# Antibody variants against a Promicromonospora DUF1902 protein

The target was a DUF1902 domain-containing protein from Promicromonospora. Its binding site consisted mainly of β-strands, a short loop and a proline-rich C-terminal tail.

Target sequence: MTTYAVIAYQSEQRWTLHAVGVPGAIARAALLDDAESALRELLSRLTAEDADTIAIDLAPMPGPWGFD

Starting antibody Fv: VH: QVQLVQSGAEVKKPGASVKVSCKASGYTFLYYFIHWVRQAPGQGLEWMGYIYPEIDIINYHQNFKDRVTMTRDTSISTAYMELSRLRSDDTAVYYCARSEVGSRSSFELDPWGQGTTVTVSS VL: DIVMSQSPSSLSASVGDRVTITCKSSQSLYSSRYKRNALAWYQQKPGKSPKLLIYWASTRASGVPDRFSGSGSGTDFTLTISSLQPEDFATYYCQQSRSPITFGQGTKLEIK

The predicted pose of the binder on its target:
């Protein structure tokens, strides 16, 4: 199981997620849950891991300041 | 040894710009936030913003948004902060500082650079 | 912005004393996602950059002596030095990261 630190930010009503240290691992969607799902699938393809073994650790971002 | 080393002191006139550098060593520069924080003489600490070097993710505090530019050069592991249209109340020590990405971090700043004194005198 | 208020602004104490510094935030610093408070403490000596002491309100940073401890939750936080040493004479700052980072105004600790 691999845990990826993920930076999440929102611009123009879309979420952008980037997995730290994986070139091209960027996913965008209007809803955070959809962006996270898209990123998991992308990471699975890029790393050849099963999606079920990929964990995402979302970094808190101070704007939108959504620790909750 | 994780270290942030900043450029030397600057003396500027009002209306000028200053660009401070922050060179990182002892860790992978791309994968950690670099924050900029300043401290006016005898005053507390004021956060200015951050950059995430792997991709250009930048967040400025609203008070500086119109005057600050944060950039980096990944080939030399160096972050930059440029402040324009300087005024006397911009006289301060400017620090760079690192924070981690991920849930184990509360955006605590560690380490800090040694600081760069910028004096704006009219 | 979240306002961070420290108390006292300054104090004098003797080597060996127990010292308590408080920090109050204008809004809760508790993160329901992480079940922890987004609060850090720093030590700054004259002419030097700040040094991290405590993060997540109560977690001691690497290399920080165990006489330093942090406590509190929500809006009220405390830094305690259990037995003051000569090298602890400095200014102390709290920091929140629930929103755009802000710091308390500082508490100057002087030796009597």
């Amino acid at each position: 199981m691999t845990t990826y630190a993920v930076i999440a930010y929102q611009s123009e009503q879309r979420w952008t997620l980037h997995a730290v240290g994986v070139p091209g691992a960027i996913a965008r969607a209007a809803l955070l849950d959809d962006a996270e799902s898209a990123l998991r699938e992308l990471l699975s393809r890029l790393t050849a891991e099963d999606a079920d073994t990929i964990a995402i650790d979302l970094a808190p971002m101070p704007g939108p300041w959504g620790f909750d | 040894q994780v270290q942030l080393v900043q450029s030397g002191a600057e003396v500027k006139k009002p209306g000028a710009s200053v660009k401070v550098s922050c060179k990182a060593s002892g860790y992978t520069f791309l994968y950690y936030f670099i924050h900029w924080v300043r401290q006016a003489p005898g005053q507390g600490l004021e956060w200015m913003g951050y950059i995430y070097p792997e991709i250009d993710i930048i967040n400025y505090h609203q008070n500086f948004k119109d005057r600050v530019t944060m950039t980096r050069d990944t080939s030399i592991s160096t972050a930059y902060m440029e402040l324009s249209r300087l005024r006397s109340d911009d006289t301060a020590v400017y620090y760079c500082a690192r924070s981690e990405v991920g849930s184990r971090s509360s955006f605590e700043l560690d380490p800090w650079g040694q600081g760069t004194t910028v004096t704006v005198s009219s | 912005d979240i306002v961070m208020s420290q108390s006292p602004s300054s104090l004098s104490a003797s080597v060996g004393d127990r010292v308590t510094i408080t920090c109050k935030s204008s809004q809760s610093l508790y993160s329901s996602r992480y079940k922890r408070n987004a609060l850090a403490w720093y030590q700054q000596k004259p002419g030097k950059s700040p040094k991290l002491l405590i993060y997540w309100a109560s977690t001691r940073a690497s290399g920080v002596p165990d006489r330093f401890s942090g406590s509190g939750s929500g809006t009220d936080f405390t830094l305690t030095i259990s037995s003051l040493q000569p090298e602890d004479f400095a200014t102390y700052y709290c920091q929140q990261s629930r929103s755009p980072i802000t710091f308390g105004q500082g508490t100057k600790l002087e030796i009597k």

Residues are numbered sequentially along each chain, not by an antibody scheme, and binder positions are marked heavy or light. The structures and binding effects described here may be plausible, but all were predicted and none was measured.

At the start, the heavy chain covered target I7, Y9, H18, V20 and G21, while its CDR-H3 reached target D57 and the tail. The light chain followed the target from L58 to D68. Each design was compared with the reference, meaning the best sequence up to that point.

## Heavy I55V/light Y34K

This pair ranked lower than the starting reference. Heavy I55 had rested against target H18, while light Y34 had touched target P60 and hydrogen-bonded to the L58 backbone. The variant could not be placed reliably, so its contacts were unknown. Shortening one side chain or removing the other's ring could each have contributed.

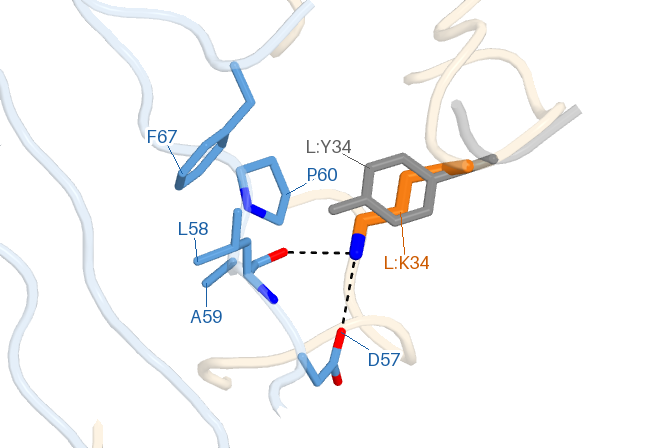
Light Y34K near target L58, P60 and F67, with the old side chain gray, the new one orange and target residues blue. Dashes in these pictures mark polar contacts in a single prediction; only those that persist from model to model count as bonds in the text.

## Heavy I55L

Leucine at this CDR-H2 position ranked about level with the reference and was not kept. Like isoleucine, it lay against target H18. Heavy E54 lost its packing there, while heavy V101 reached target A5 and light R33 formed a salt bridge with target E36. An aliphatic side chain of equal size apparently served equally well.

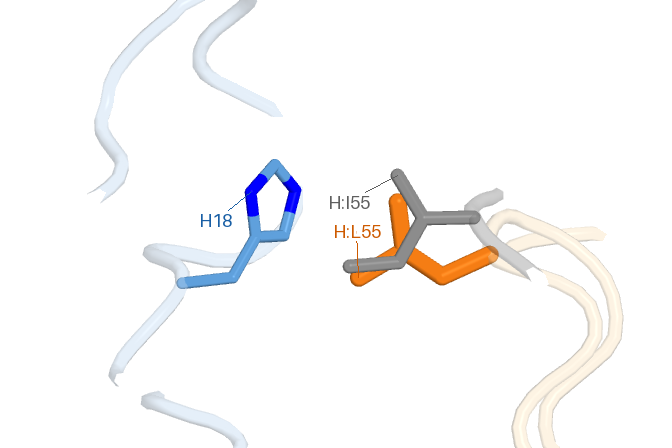
Heavy I55L beside target H18.

## Light R98K

Predicted binding was essentially unchanged with lysine in this CDR-L3 position. Arginine's salt bridge to target D68 became a simple packing contact. Light R33 gained a salt bridge to target E36 and heavy V101 met target A5, which may have compensated. The reference retained arginine.

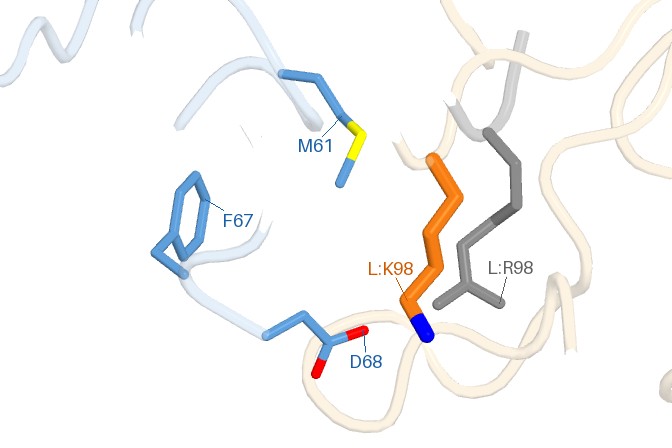
Light R98K with target M61, F67 and D68.

## Light S32N

This CDR-L1 change was computed to be neutral. Serine had hydrogen-bonded to target D68 through both backbone and side chain. Asparagine preserved the backbone bond and otherwise leaned against D68, suggesting that the hydroxyl was replaceable. The change was not carried forward.

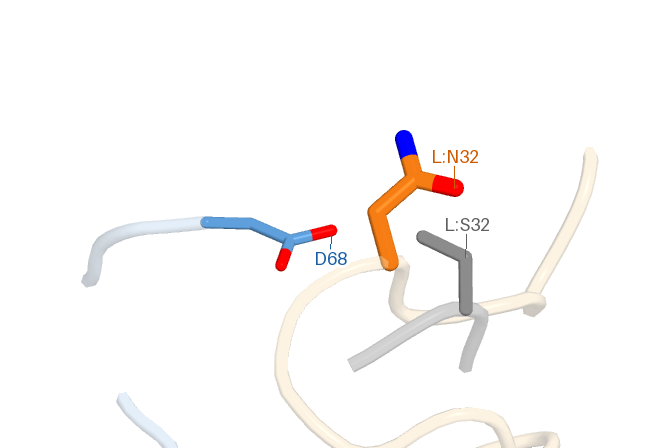
Light S32N next to target D68.

## Light R33M

With methionine here, the design ranked about the same and was set aside. The backbone hydrogen bond to target D68 survived, and the new side chain added nonpolar contact with target P60 and F67. The contacts did not explain why this brought no gain.

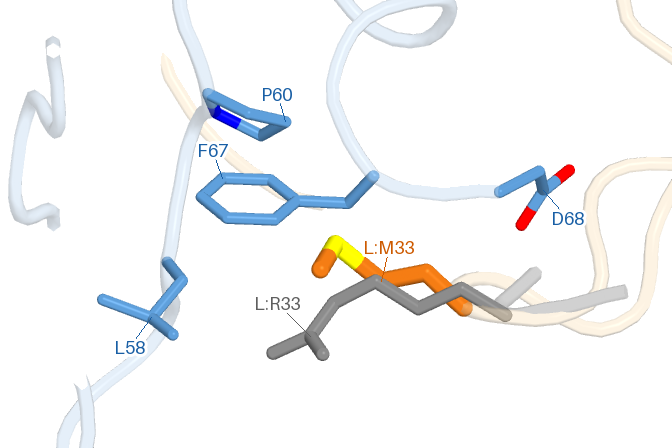
Light R33M among target L58, P60, F67 and D68.

## Heavy I57L

This CDR-H2 variant was predicted to bind better and became the reference. Both isomers sat against target Y9, and heavy V101 gained contact with target A5. That contact had also appeared in neutral designs, so it was hardly a sufficient explanation. Leucine branches farther from the backbone and may have fitted the tyrosine ring more comfortably.

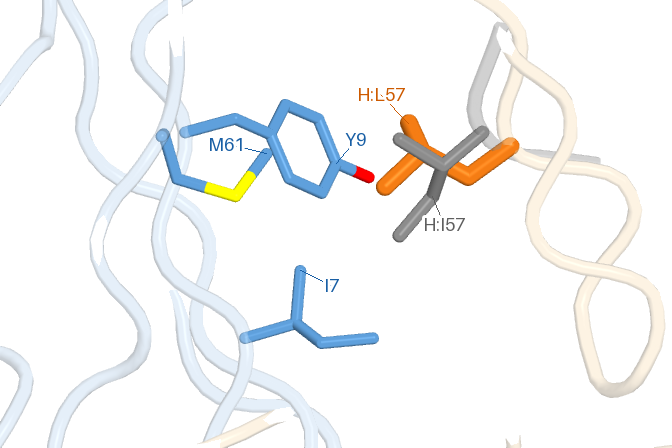
Heavy I57L with target I7, Y9 and M61.

## Heavy E54L/L57W

Together, these changes ranked far worse than the new reference. Heavy E54 had hydrogen-bonded to target H18 and the G21 backbone, which a leucine side chain cannot do. Tryptophan also put much more bulk where heavy L57 had met target Y9. No dependable binding arrangement emerged, leaving both lost hydrogen bonds and crowding as possible causes.

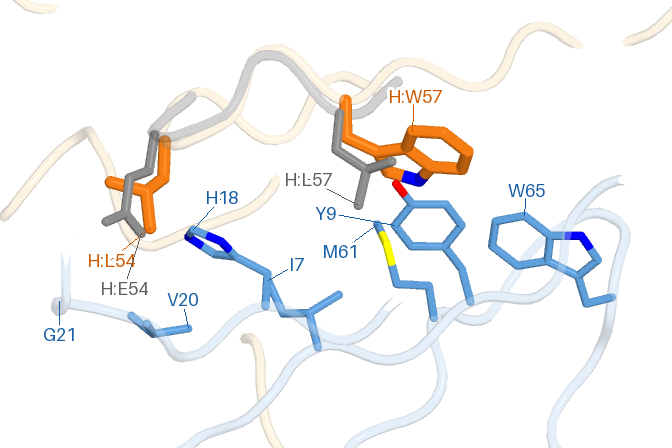
Heavy E54L/L57W around target I7, Y9, H18 and G21.

## Heavy E54R/S105T

The combination was predicted to destabilize the complex greatly. Arginine replaced the glutamate at target H18 and G21 with a longer, oppositely charged side chain that donates hydrogen bonds. Heavy S105, in CDR-H3, had only grazed target P60. That made the glutamate's loss the likelier cause, although the changes were not separated and the new geometry was uncertain.

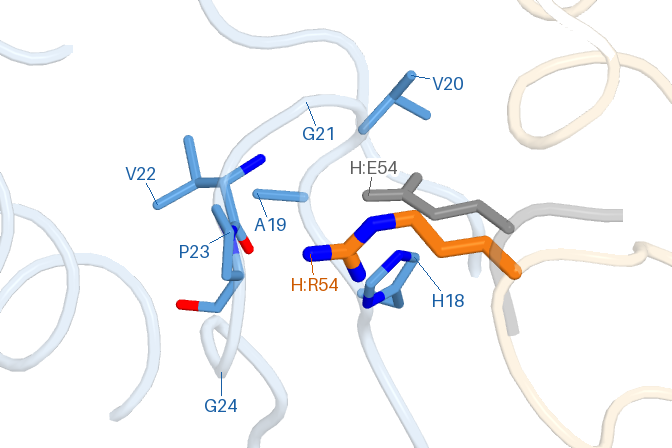
Heavy E54R beside target H18, V20 and G21.

## Heavy Y31F/I55M

The design ranked lower, so neither change was kept. Heavy F31 in CDR-H1 still covered target V20 and G21, and heavy M55 still met target H18. Elsewhere, light Y34 lost a contact with target F67. The missing hydroxyl or methionine's flexibility might have mattered, but such similar contacts offered no clear explanation.

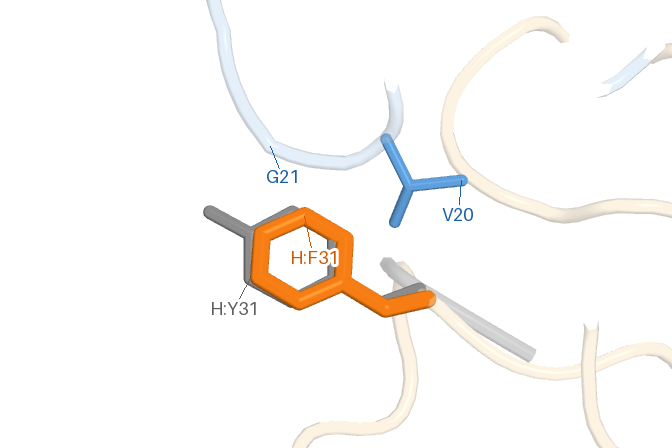
Heavy Y31F with target V20 and G21.

## Heavy I55Q/light R98I

These changes were computed to be unfavorable. Polar heavy Q55 hardly reached target H18, and light I98 gave up the salt bridge to target D68 without finding a lasting partner. Light S32 also lost its hydrogen bonds to D68, and heavy E54 its bond to target G21. New contacts from heavy F107 to target P60 and light Y34 to target D57 apparently did not make up the difference.

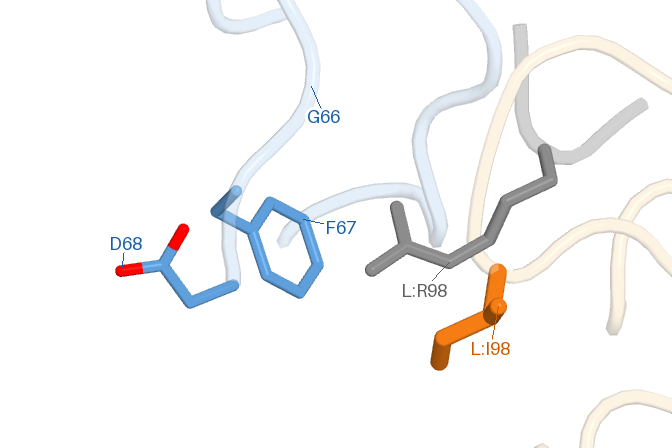
Light R98I near target G66, F67 and D68.

## Heavy I55T/light R98S

Predicted binding was far worse for this pair. Threonine offered less nonpolar surface where isoleucine had met target H18, and serine could not reproduce arginine's salt bridge to target D68. Both patches may have weakened at once, but there was no trustworthy model of the complex to check this against.

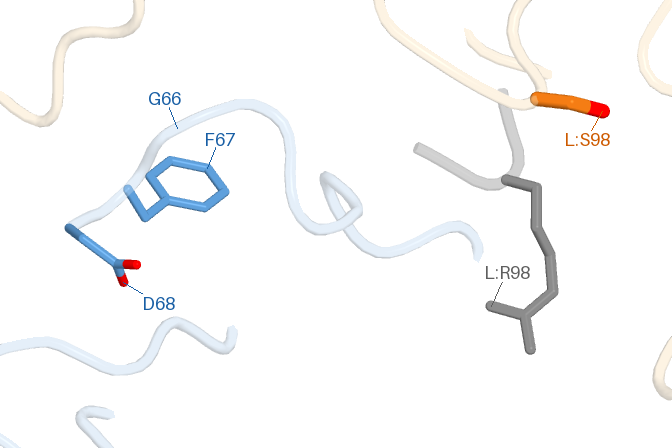
Light R98S alongside target G66, F67 and D68.

## Light S99T

The ranking hardly moved, and serine stayed. It had only brushed target P62, and threonine made no persistent target contact. Heavy Y50 lost contact with target M61 at no evident cost. This CDR-L3 side chain seemed to contribute little.

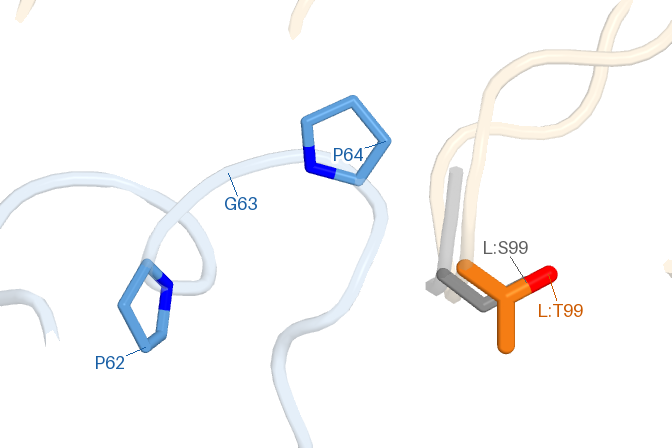
Light S99T near target P62, G63 and P64.

## Heavy Y31S

Serine ranked worse than the reference tyrosine. The aromatic ring had lain across target V20 and G21, which the short replacement scarcely reached. Glycine leaves the backbone accessible to a flat ring, so losing that cover probably accounted for the decline.

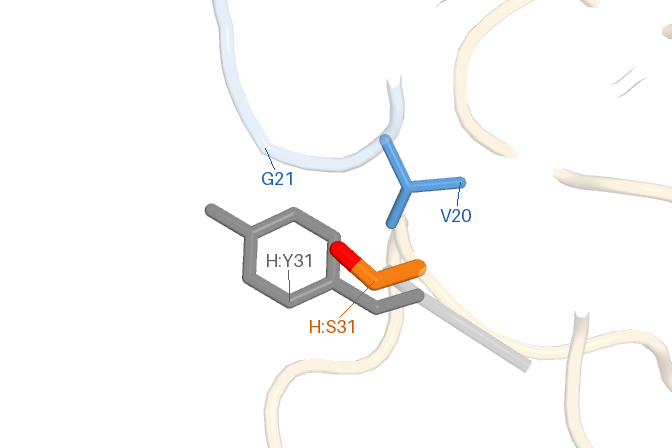
Heavy Y31S beside target V20 and G21.

## Heavy F107M/light S31Y

This design ranked far higher and became the reference, with heavy I57L retained. In CDR-H3, heavy F107 had contacted target P62, whereas methionine settled against target M61. In CDR-L1, light S31 had touched target F67, whereas tyrosine met target P60. Light R33 lost its backbone hydrogen bond to target D68.

Aromatic rings pair well with proline, and a flexible methionine may have made room for the larger tyrosine along the tail. Neither change was tried alone, so the credit belonged to the pair.

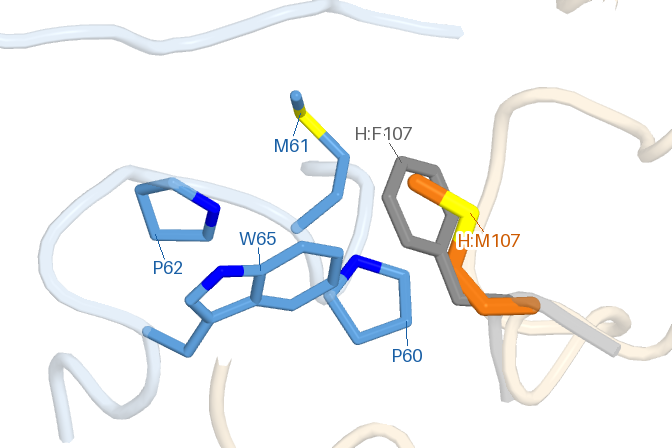
Heavy F107M with target P60, M61, P62 and W65.

## Light Y34W

Tryptophan was predicted to stabilize the complex further and was carried forward. Tyrosine had touched target P60 and hydrogen-bonded to the L58 backbone. The larger indole gave up that bond but spread across target L58, A59, P60 and F67, a nonpolar patch that plausibly rewarded broader coverage.

Other contacts may have helped. Heavy W47 met target W65, light Y31 hydrogen-bonded to the target M61 backbone, and light R98 formed a backbone-to-backbone bond with target G63.

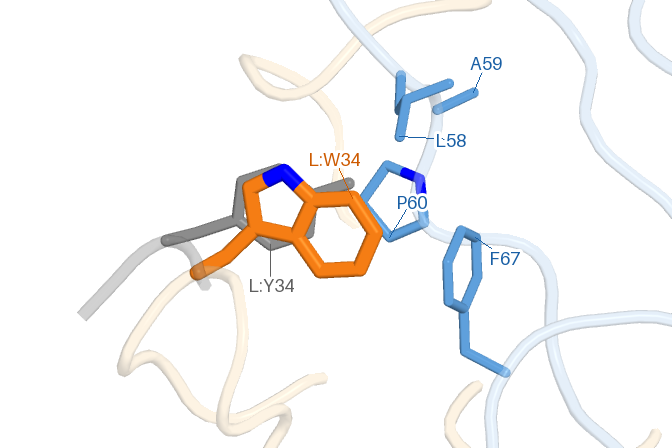
Light Y34W among target L58, A59, P60 and F67.

## Light P100D

The aspartate variant was predicted to bind worse, leaving the reference unchanged. Proline in CDR-L3 had nestled against target P64 and W65, while aspartate only skimmed target P62 and G63. Heavy W47 and N59 also lost contact with W65, and light R98 lost its bond to G63.

Light R98 regained its salt bridge to target D68, light S32 bonded to that residue's backbone, and heavy Y50 met target P62. These gains seemed too small to offset putting a charged group in place of a rigid, nonpolar ring.

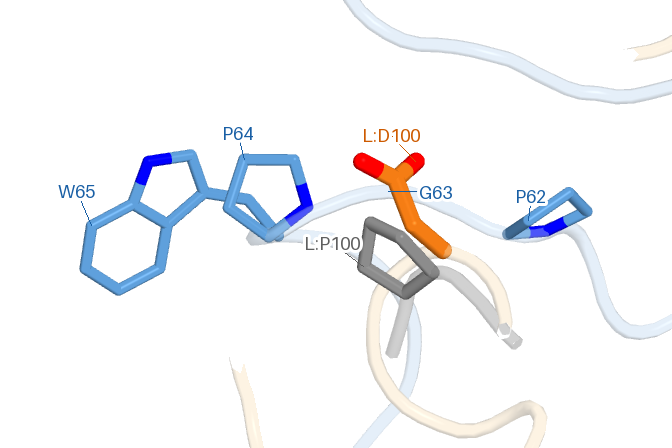
Light P100D with target P62, G63, P64 and W65.

## Heavy I57L/F107M with light S31Y/Y34W

The best design overall combined these changes. It ranked far higher than the start, and its interface was predicted with confidence.

Final sequence: VH: QVQLVQSGAEVKKPGASVKVSCKASGYTFLYYFIHWVRQAPGQGLEWMGYIYPEIDLINYHQNFKDRVTMTRDTSISTAYMELSRLRSDDTAVYYCARSEVGSRSSMELDPWGQGTTVTVSS VL: DIVMSQSPSSLSASVGDRVTITCKSSQSLYYSRWKRNALAWYQQKPGKSPKLLIYWASTRASGVPDRFSGSGSGTDFTLTISSLQPEDFATYYCQQSRSPITFGQGTKLEIK

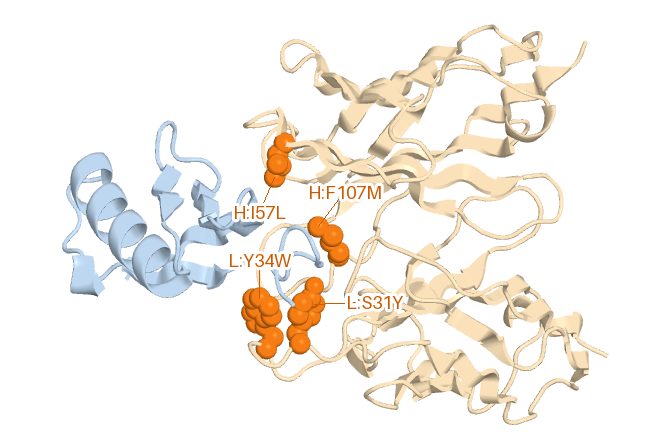
The whole complex, with the target pale blue, the binder pale orange, and the heavy I57L/F107M and light S31Y/Y34W side chains as orange spheres.

## What the target wanted from a binder

Along the target's tail, the predictions favored broad aromatic and nonpolar contact. Light Y31 and W34 covered target P60 and F67, flexible heavy M107 lay against target M61 and P62, and light P100 joined heavy W47 and N59 around target W65. The support for heavy M107 and light Y31 applied to them as a pair.

On the strands and short loop, they favored tyrosine at heavy 31 over target V20 and G21, leucine at heavy 57 against target Y9, and isoleucine or leucine at heavy 55 beside target H18. Heavy E54 supplied hydrogen bonds to target H18 and G21. Heavy F33, Y52 and V101 contacted target I7, and heavy S103 bonded to target D57, though these positions were never varied.

Light S32N, R33M, R98K and S99T were each tolerated without benefit. The clearest changes to avoid were heavy Y31S and light P100D. Designs also ranked lower when they replaced heavy E54, moved heavy 55 away from isoleucine or leucine, removed the positive charge at light 98, or included light Y34K or heavy L57W, but those warnings came only from paired changes.